Student: A tyrosine sits in the middle of the largely helical site I'm studying on an HD domain-containing protein from Clostridiaceae.

The target is: MYRISQFFQAVFAKLERDDIVFVNTYLSERERGLFFRLPKSEQVHSIRVAKDVLNASLDCECYDVLLIKAALLHDIGKIGSGLNPITKSIMVILDKILKDKLKRYKNIRIVKHYYDHPEIALEYLENDNRYLKFLIKNHHNYDVRDKKLQLLQHADCNN

My starting minibinder, 80 residues long, is: MSQKEINEIALEKFGKFFKEAMEMLKAKGIKKAKGKRKFIRKLDKALPKFVKKLGPELNSDSVAEYMHEKRAEIDAYLAQ

This is the structural model for those sequences.
Amino acid sequence: MYRISQFFQAVFAKLERDDIVFVNTYLSERERGLFFRLPKSEQVHSIRVAKDVLNASLDCECYDVLLIKAALLHDIGKIGSGLNPITKSIMVILDKILKDKLKRYKNIRIVKHYYDHPEIALEYLENDNRYLKFLIKNHHNYDVRDKKLQLLQHADCNN
Amino acid sequence: MSQKEINEIALEKFGKFFKEAMEMLKAKGIKKAKGKRKFIRKLDKALPKFVKKLGPELNSDSVAEYMHEKRAEIDAYLAQ
């Protein structure tokens, strides 16, 4: 279900200076090159997810830099997709109405990216750490049991 | 002053900041998860305040990469 609060957050998103510092301390030059190609609203979303994951991981004593990187990079499959706050809202509504029938139109780029951005993200990360790729690949797969993945999924749902 | 000179001054100041953080970590002998958590939280609070004092020179890719490299050294030490 699409949340009205996520829509307004995406429309009014902007980066603060401390957000840029946060990204710079966790991401390498190459990873920053991917992250900053995201639409601004997705950059802000991913930073919020990463900060929530950081705090949760410290509280449960499972801090892992790869988890923070995964949170920052989890939506890079949306690069060049045409997804923005408005088109994402339209896709969420269509998905709710059409459900599995919308998947029939994956020949359309925005539909393909809406469903497959976790897998598309792996194309950008081909030579990256296996666990980082595991977290990003599975961030919408709630059947996989992994403590750090569950933190990422929870933070992603709440932002 | 040239951009190269500005970058060198910024990197020197960041080098001092991260050297002090690493020395504190080693000197305290932080081994327990509670101590590591406290250190990470303090580092993440201090770094943005420090960066604000240095101004826009910190937006260069070379300074950003230096910050990442030094953070990675601290995280690697904490993972031992």
């Amino acid at each position: 279900m699409y949340r009205i609060s996520q829509f307004f957050q995406a429309v009014f998103a902007k980066l603060e200076r401390d957000d840029i510092v946060f990204v710079n301390t966790y991401l390498s030059e190459r990873e920053r090159g991917l992250f900053f190609r995201l639409p601004k609203s997705e950059q802000v979303h991913s930073i919020r997810v990463a900060k929530d994951v950081l705090n949760a991981s410290l509280d449960c004593e499972c801090y892992d830099v790869l988890l923070i990187k995964a949170a920052l990079l989890h939506d890079i499959g949306k690069i060049g997709s045409g997804l923005n706050p408005i088109t994402k809202s339209i896709m969420v509504i269509l998905d709710k109405i059409l459900k599995d029938k919308l998947k029939r139109y994956k020949n359309i780029r925005i539909v393909k990216h809406y469903y497959d951005h976790p897998e598309i993200a792996l194309e950008y990360l081909e030579n990256d750490n296996r666990y980082l790729k595991f977290l990003i690949k599975n961030h919408h797969n709630y059947d996989v049991r992994d403590k750090k993945l569950q933190l990422l999924q929870h933070a992603d749902c709440n932002n | 002053m040239s951009q190269k000179e500005i970058n060198e001054i910024a990197l020197e100041k960041f080098g001092k900041f991260f050297k002090e953080a690493m020395e504190m970590l080693k000197a305290k002998g932080i081994k327990k998860a509670k101590g590591k958590r406290k250190f990470i939280r303090k580092l993440d609070k201090a770094l943005p305040k420090f960066v604000k004092k240095l101004g826009p020179e910190l937006n260069s890719d070379s300074v950003a990469e230096y910050m990442h490299e030094k953070r990675a050294e601290i995280d690697a030490y904490l993972a031992q």

Tutor: That is the target's Y26, which hydrogen-bonds to D44 on the binder's second helix and R71 on its third. All structures and binding effects we discuss are computed, not measured. Each variant edits the binder and is compared with the parent, the best design so far.

Student: Is binding impaired by D44G with H68K?

Tutor: Yes, it's predicted to be severely impaired. Glycine cannot make D44's hydrogen bond to target Y26, and lysine replaces a ring on helix 3 that bonds to the backbone of target T25 and Y26. No reliable binding pose emerges, and either edit could be responsible.

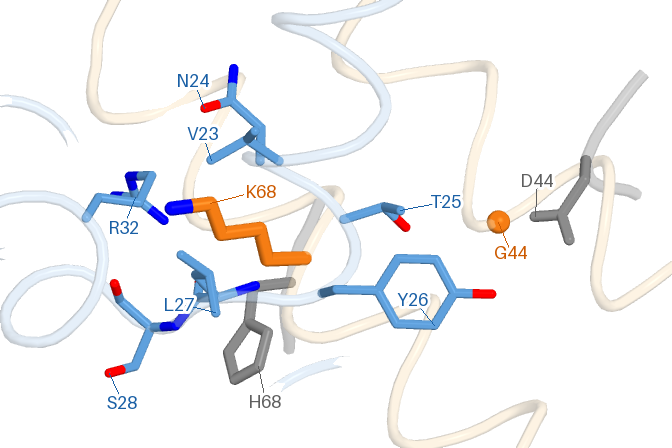
D44G and H68K near target residues V23 to S28 and R32, with old side chains gray, new ones orange and target residues blue. Only one of the repeated predictions is pictured each time, with dashes for its possible hydrogen bonds; the description keeps to bonds found in a majority of the models.

Student: Is the variant with R71H and D75I worth synthesizing for tighter binding?

Tutor: No, it's expected to bind far worse. Binder R71 hydrogen-bonds to target Y26 and Y63, and D75, a turn further along, also bonds to Y63. The variant's placement is uncertain, but histidine probably lacks the reach, and isoleucine's side chain cannot hydrogen-bond.

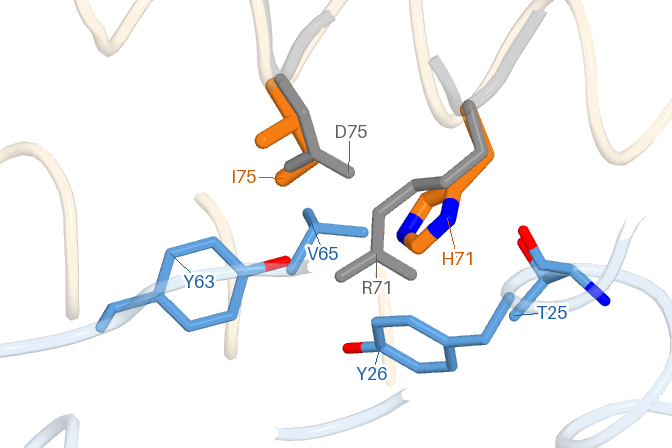
R71H and D75I with target T25, Y26, Y63 and V65.

Student: Pick the word for binding with E65W and H68T: stronger or weaker?

Tutor: Weaker, by a large predicted margin. Binder E65 forms a salt bridge with target R32 and bonds to the backbone of E29, despite E29's like charge. Tryptophan gives up that carboxylate while threonine removes the neighboring histidine ring, and no convincing complex remains.

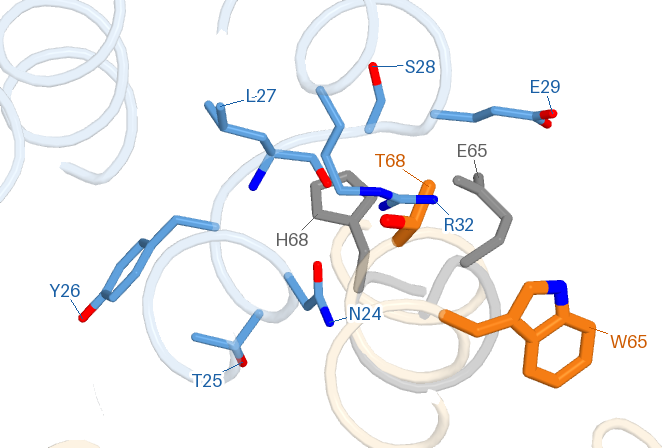
E65W and H68T with target N24 to E29 and R32.

Student: Is the variant with R37A and M67I predicted to be the better binder?

Tutor: Yes, far better, and it becomes the parent. On helix 2, A37 still touches target L58 but loses arginine's salt bridge to E61. On helix 3, I67 rests against target N24 as methionine does. Binder H68 also trades its backbone bond with target T25 for packing against Y26. These contacts don't readily explain the gain, and neither edit can take sole credit.

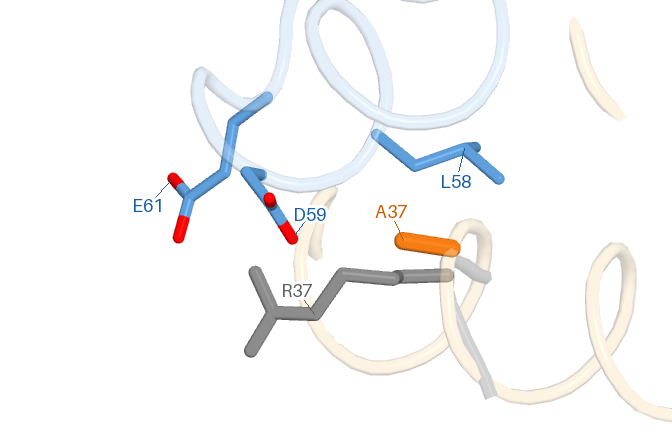
R37A with target L58, D59 and E61.

Student: Relative to this parent, do D44V and G55W give a tighter or a looser binder?

Tutor: Much looser, the prediction says, with no dependable pose. Valine cannot keep the hydrogen bond to target Y26. Binder G55, in a loop, only grazes target R17, and tryptophan might crowd that spot or strain the turn.

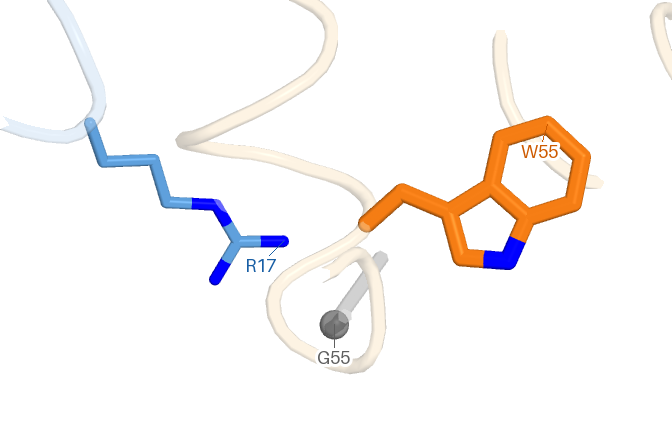
G55W with target R17.

Student: Is the variant with D44M and A64N worse at binding than the parent?

Tutor: Yes, it's computed to be far worse. Methionine also forfeits the bond to target Y26, and asparagine enlarges a small helix 3 residue lying against target N24. Without a credible model of the complex, both remain possible causes.

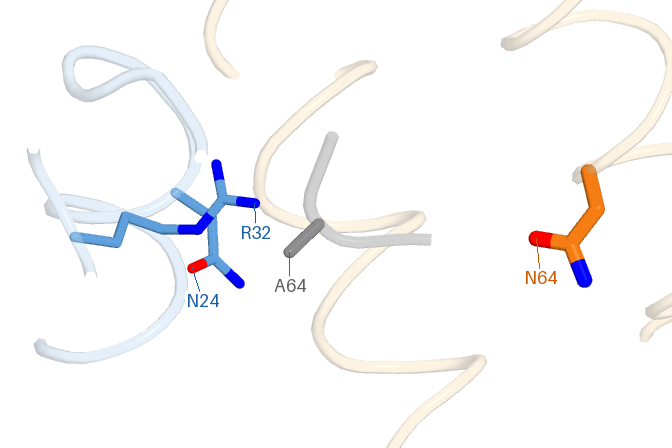
A64N with target N24 and R32.

Student: Does S60L impair binding?

Tutor: Not at all; predicted binding is enhanced, and the edit joins the parent. The serine, early in helix 3, has no consistent target contact, whereas leucine lies against target R17, I20 and V21. Covering that largely nonpolar patch probably helps. The backbone of binder L58 also gains a hydrogen bond to R17, and binder A64 now meets target R32.

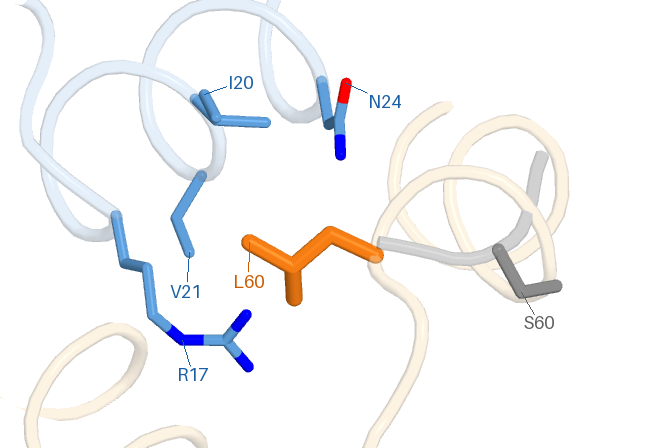
S60L with target R17, I20, V21 and N24.

Student: Would I40V be worth making if I want tighter binding?

Tutor: Probably not; modelled binding looks unchanged, so the parent stays. Valine on helix 2 touches target L58 and Y63 just as isoleucine does, which suggests the extra carbon is dispensable. Binder R41 loses a hydrogen bond to target N55 at no evident cost.

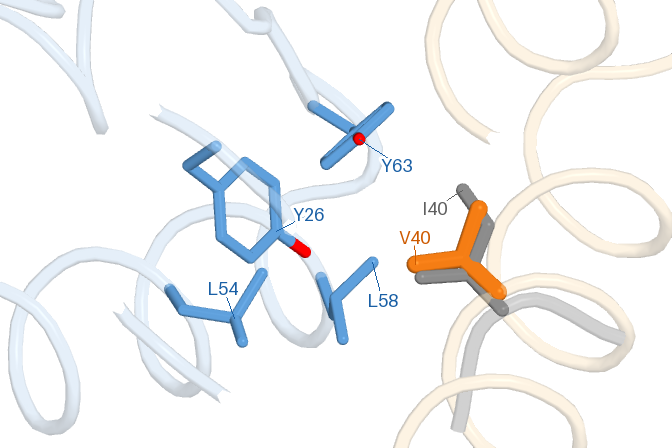
I40V with target Y26, L54, L58 and Y63.

Student: Stronger or weaker with A64L?

Tutor: Much weaker, as computed. Leucine still touches target N24 but loses R32, and the binder shifts. Binder R41 loses a bond to target N55, binder L47 leaves target V21, and the loop's backbone bond to target R17 goes. The helix probably sits too close to the target here to accommodate leucine.

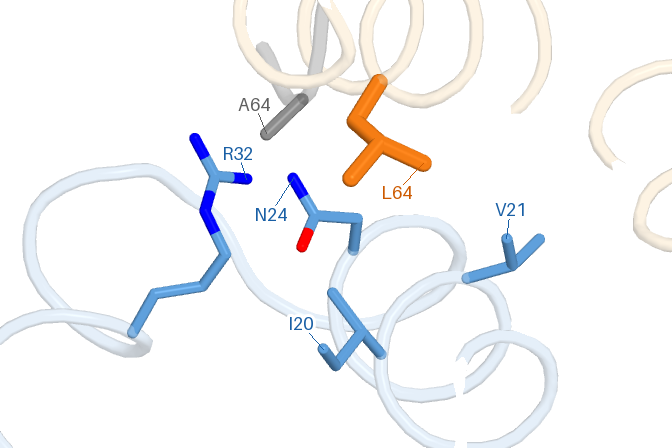
A64L with target I20, V21, N24 and R32.

Student: Is P56Q predicted to make a better binder?

Tutor: No, a far worse one, with no settled pose. This loop proline only brushes target R17, so its contacts don't explain the drop. Its rigid ring may help shape the turn between helices 2 and 3.

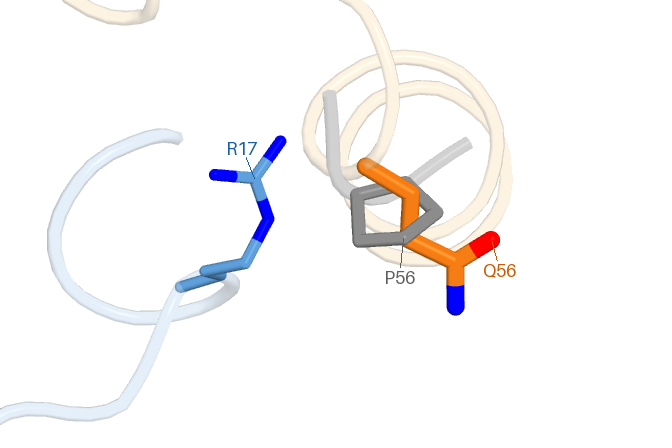
P56Q with target R17.

Student: Is the variant with A33N and D44W tighter or looser than the parent?

Tutor: It's predicted to be far looser. Binder A33, on helix 2, touches target E61, and asparagine needs more room there. Tryptophan puts a bulky ring where aspartate bonds to target Y26. The variant can't be placed reliably, like every variant replacing D44, though none changes D44 alone.

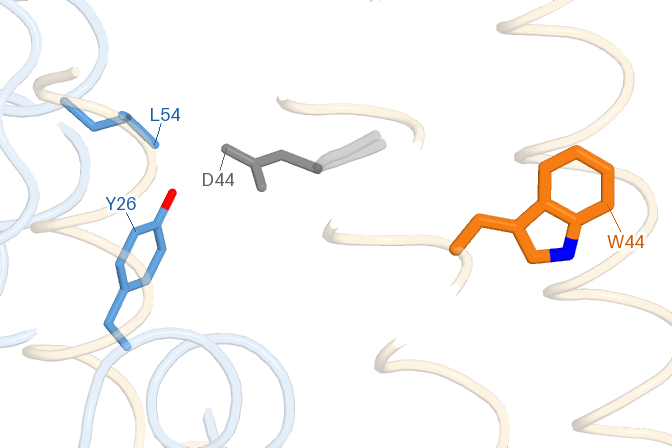
D44W with target Y26 and L54.

Student: Does the R71G variant bind worse than the parent?

Tutor: Yes, far worse in the prediction. Arginine lies across target T25 and Y26 and hydrogen-bonds to both Y26 and Y63. Glycine offers none of that and may also loosen the helix. This edit alone is enough to leave the binder without a clear pose.

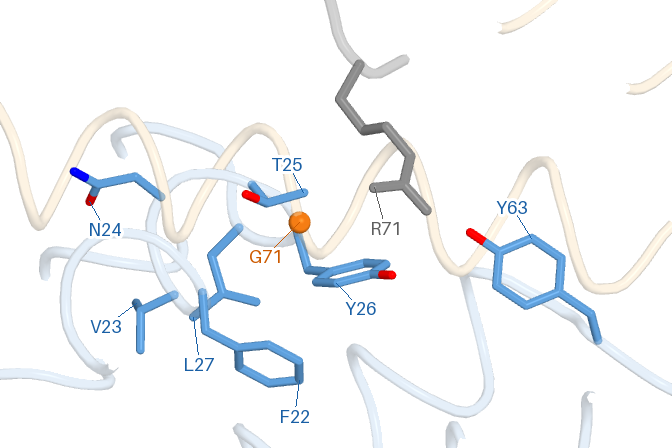
R71G with target F22 to L27 and Y63.

Student: Is binding impaired by A33D with R71M?

Tutor: Yes, a large loss is predicted. Binder D33 still touches target E61, putting two acids together, while M71 makes no lasting target contact. Binder D44 loses its bond to target Y26, binder R41 a bond to target N55, and binder D75 its packing against target Y63. A new backbone bond from binder G55 to target R17 doesn't compensate. Length alone seems a poor substitute for arginine's polar tip, though A33D may share the blame.

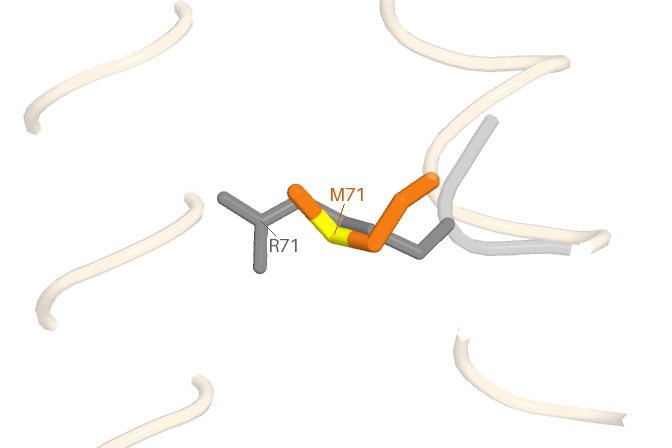
R71M, with the parent laid onto the variant's pose.

Student: Is H68Y worth synthesizing for better affinity?

Tutor: No, it's expected to bind far worse. The parent's histidine nestles against target Y26, L27 and S28, and with tyrosine no trustworthy pose appears. An aromatic ring evidently isn't sufficient, and this one may be too long.

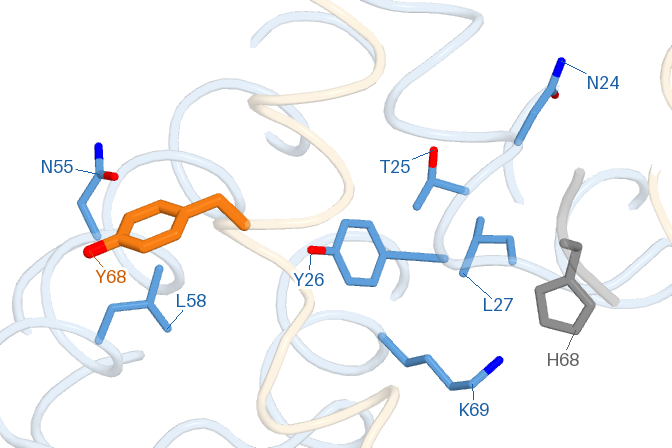
H68Y with target N24 to L27, N55, L58 and K69.

Student: Which word fits binding with K52H, stronger or weaker?

Tutor: Neither; it's predicted about equal, and the parent keeps lysine. Neither side chain at this helix 2 position holds a contact with the target, which probably explains the tolerance.

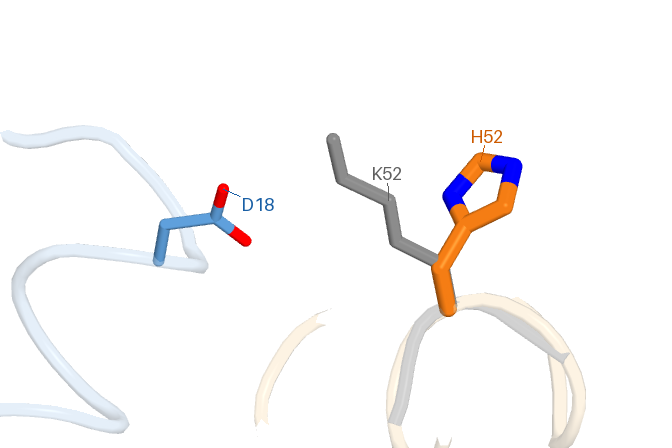
K52H with target D18.

Student: Is H68K by itself predicted to give the better binder?

Tutor: No, it's predicted far worse, with no well-defined complex. A flexible, positive chain replaces the compact ring against target Y26, L27 and S28. Together with H68Y, this suggests that the spot selects for histidine's particular size and polarity.

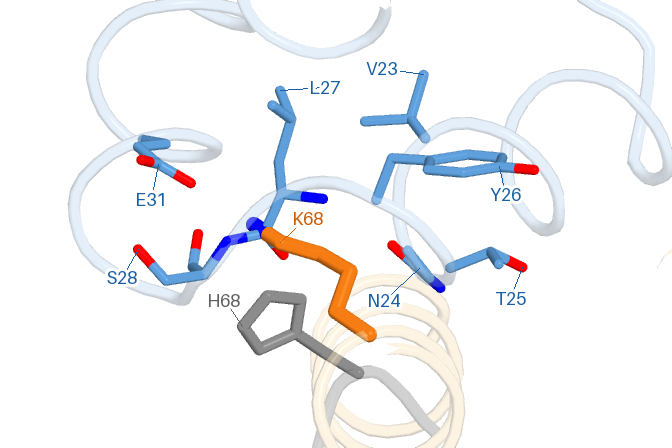
H68K with target V23 to S28 and E31.

Student: Tighter or looser with A33G and A64E?

Tutor: Far looser, as modelled, and the pose is unresolved. Glycine removes the methyl group touching target E61. Glutamate might in principle pair with target R32, but like leucine and asparagine it may be too large beside target N24. The two edits' effects can't be separated.

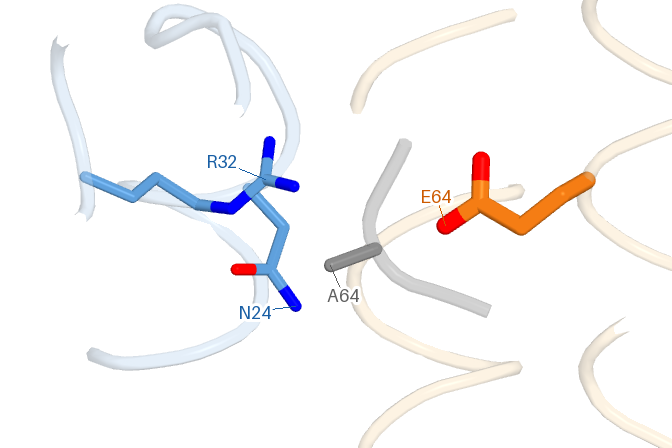
A64E with target N24 and R32.

Student: Is the variant with L60E and H68K a worse binder than the parent?

Tutor: Yes, it's computed to be much worse. Binder E60 keeps leucine's contacts and adds a salt bridge to target R17. Binder K68 leaves histidine's spot to touch target T25 and bond to the backbone of N24, close to the positive R32. Helix 2 loses contacts with target E61, L58 and N55. Repulsion may contribute, and since H68K is damaging alone, this says little about L60E.

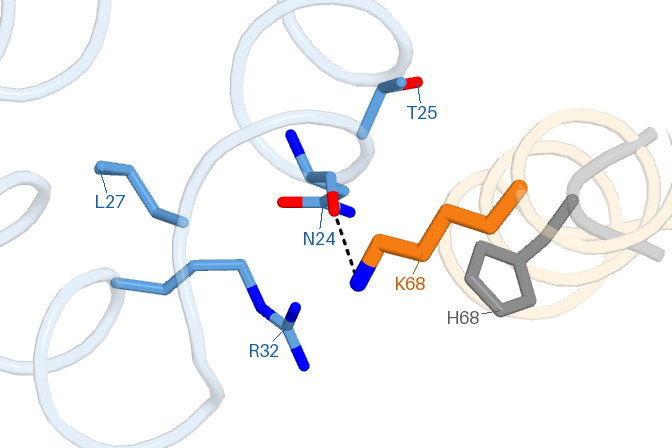
H68K with target N24, T25, L27 and R32.

Student: Do R41K and H68K together impair binding?

Tutor: Yes, heavily, according to the prediction, which finds no reliable pose. Binder R41 hydrogen-bonds to target N55, lies against L58 and forms a salt bridge with D59. Lysine keeps the charge but lacks arginine's forked tip. H68K could account for the whole loss, so the cost of R41K is unknown.

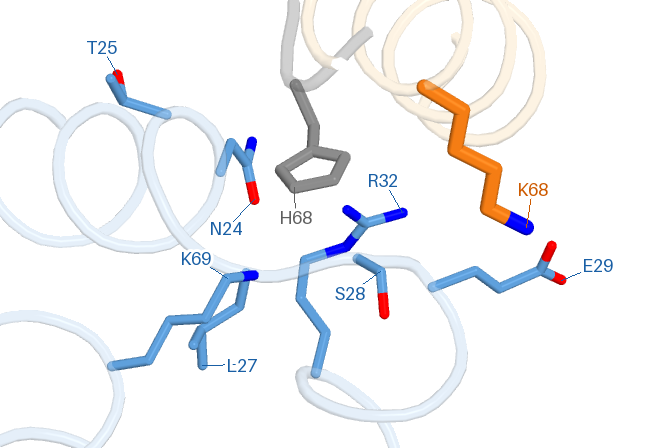
H68K with target N24, T25, L27 to E29, R32 and K69.

Student: Which design ranks highest overall?

Tutor: The one carrying R37A, M67I and S60L, which is predicted to bind far better than the start.

Its sequence is: MSQKEINEIALEKFGKFFKEAMEMLKAKGIKKAKGKAKFIRKLDKALPKFVKKLGPELNLDSVAEYIHEKRAEIDAYLAQ

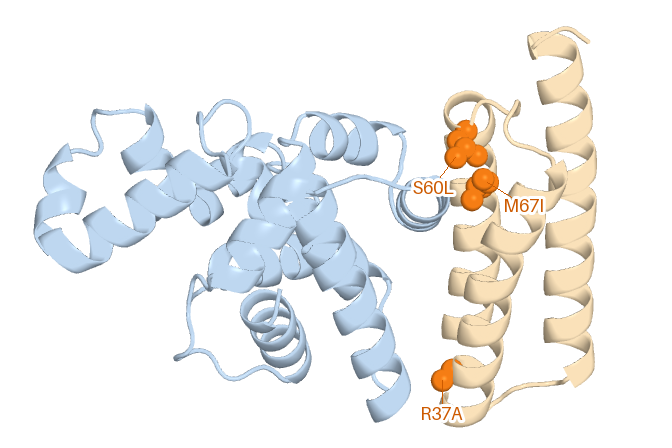
The whole final complex, with the target pale blue, the binder pale orange and side chains that differ from the start as orange spheres.

Student: So what does this target want from a binder?

Tutor: The predictions favor polar partners for the target's Y26 and Y63, supplied by binder R71, D44 and D75, and a histidine at binder position 68 against target Y26 to S28. The evidence is firmest for R71 and H68, each changed alone. D44 and D75 change only alongside other edits, as do binder R41 and E65, which pair with target D59 and R32.

Around that core, they favor nonpolar side chains: leucine at binder position 60 over target I20 and V21, a small alanine at 64, isoleucine or valine at 40, and A37 with I67 as a pair. They argue against adding bulk at 64, putting lysine or tyrosine at 68, stripping the arginine from 71, or exchanging the loop's P56 for glutamine.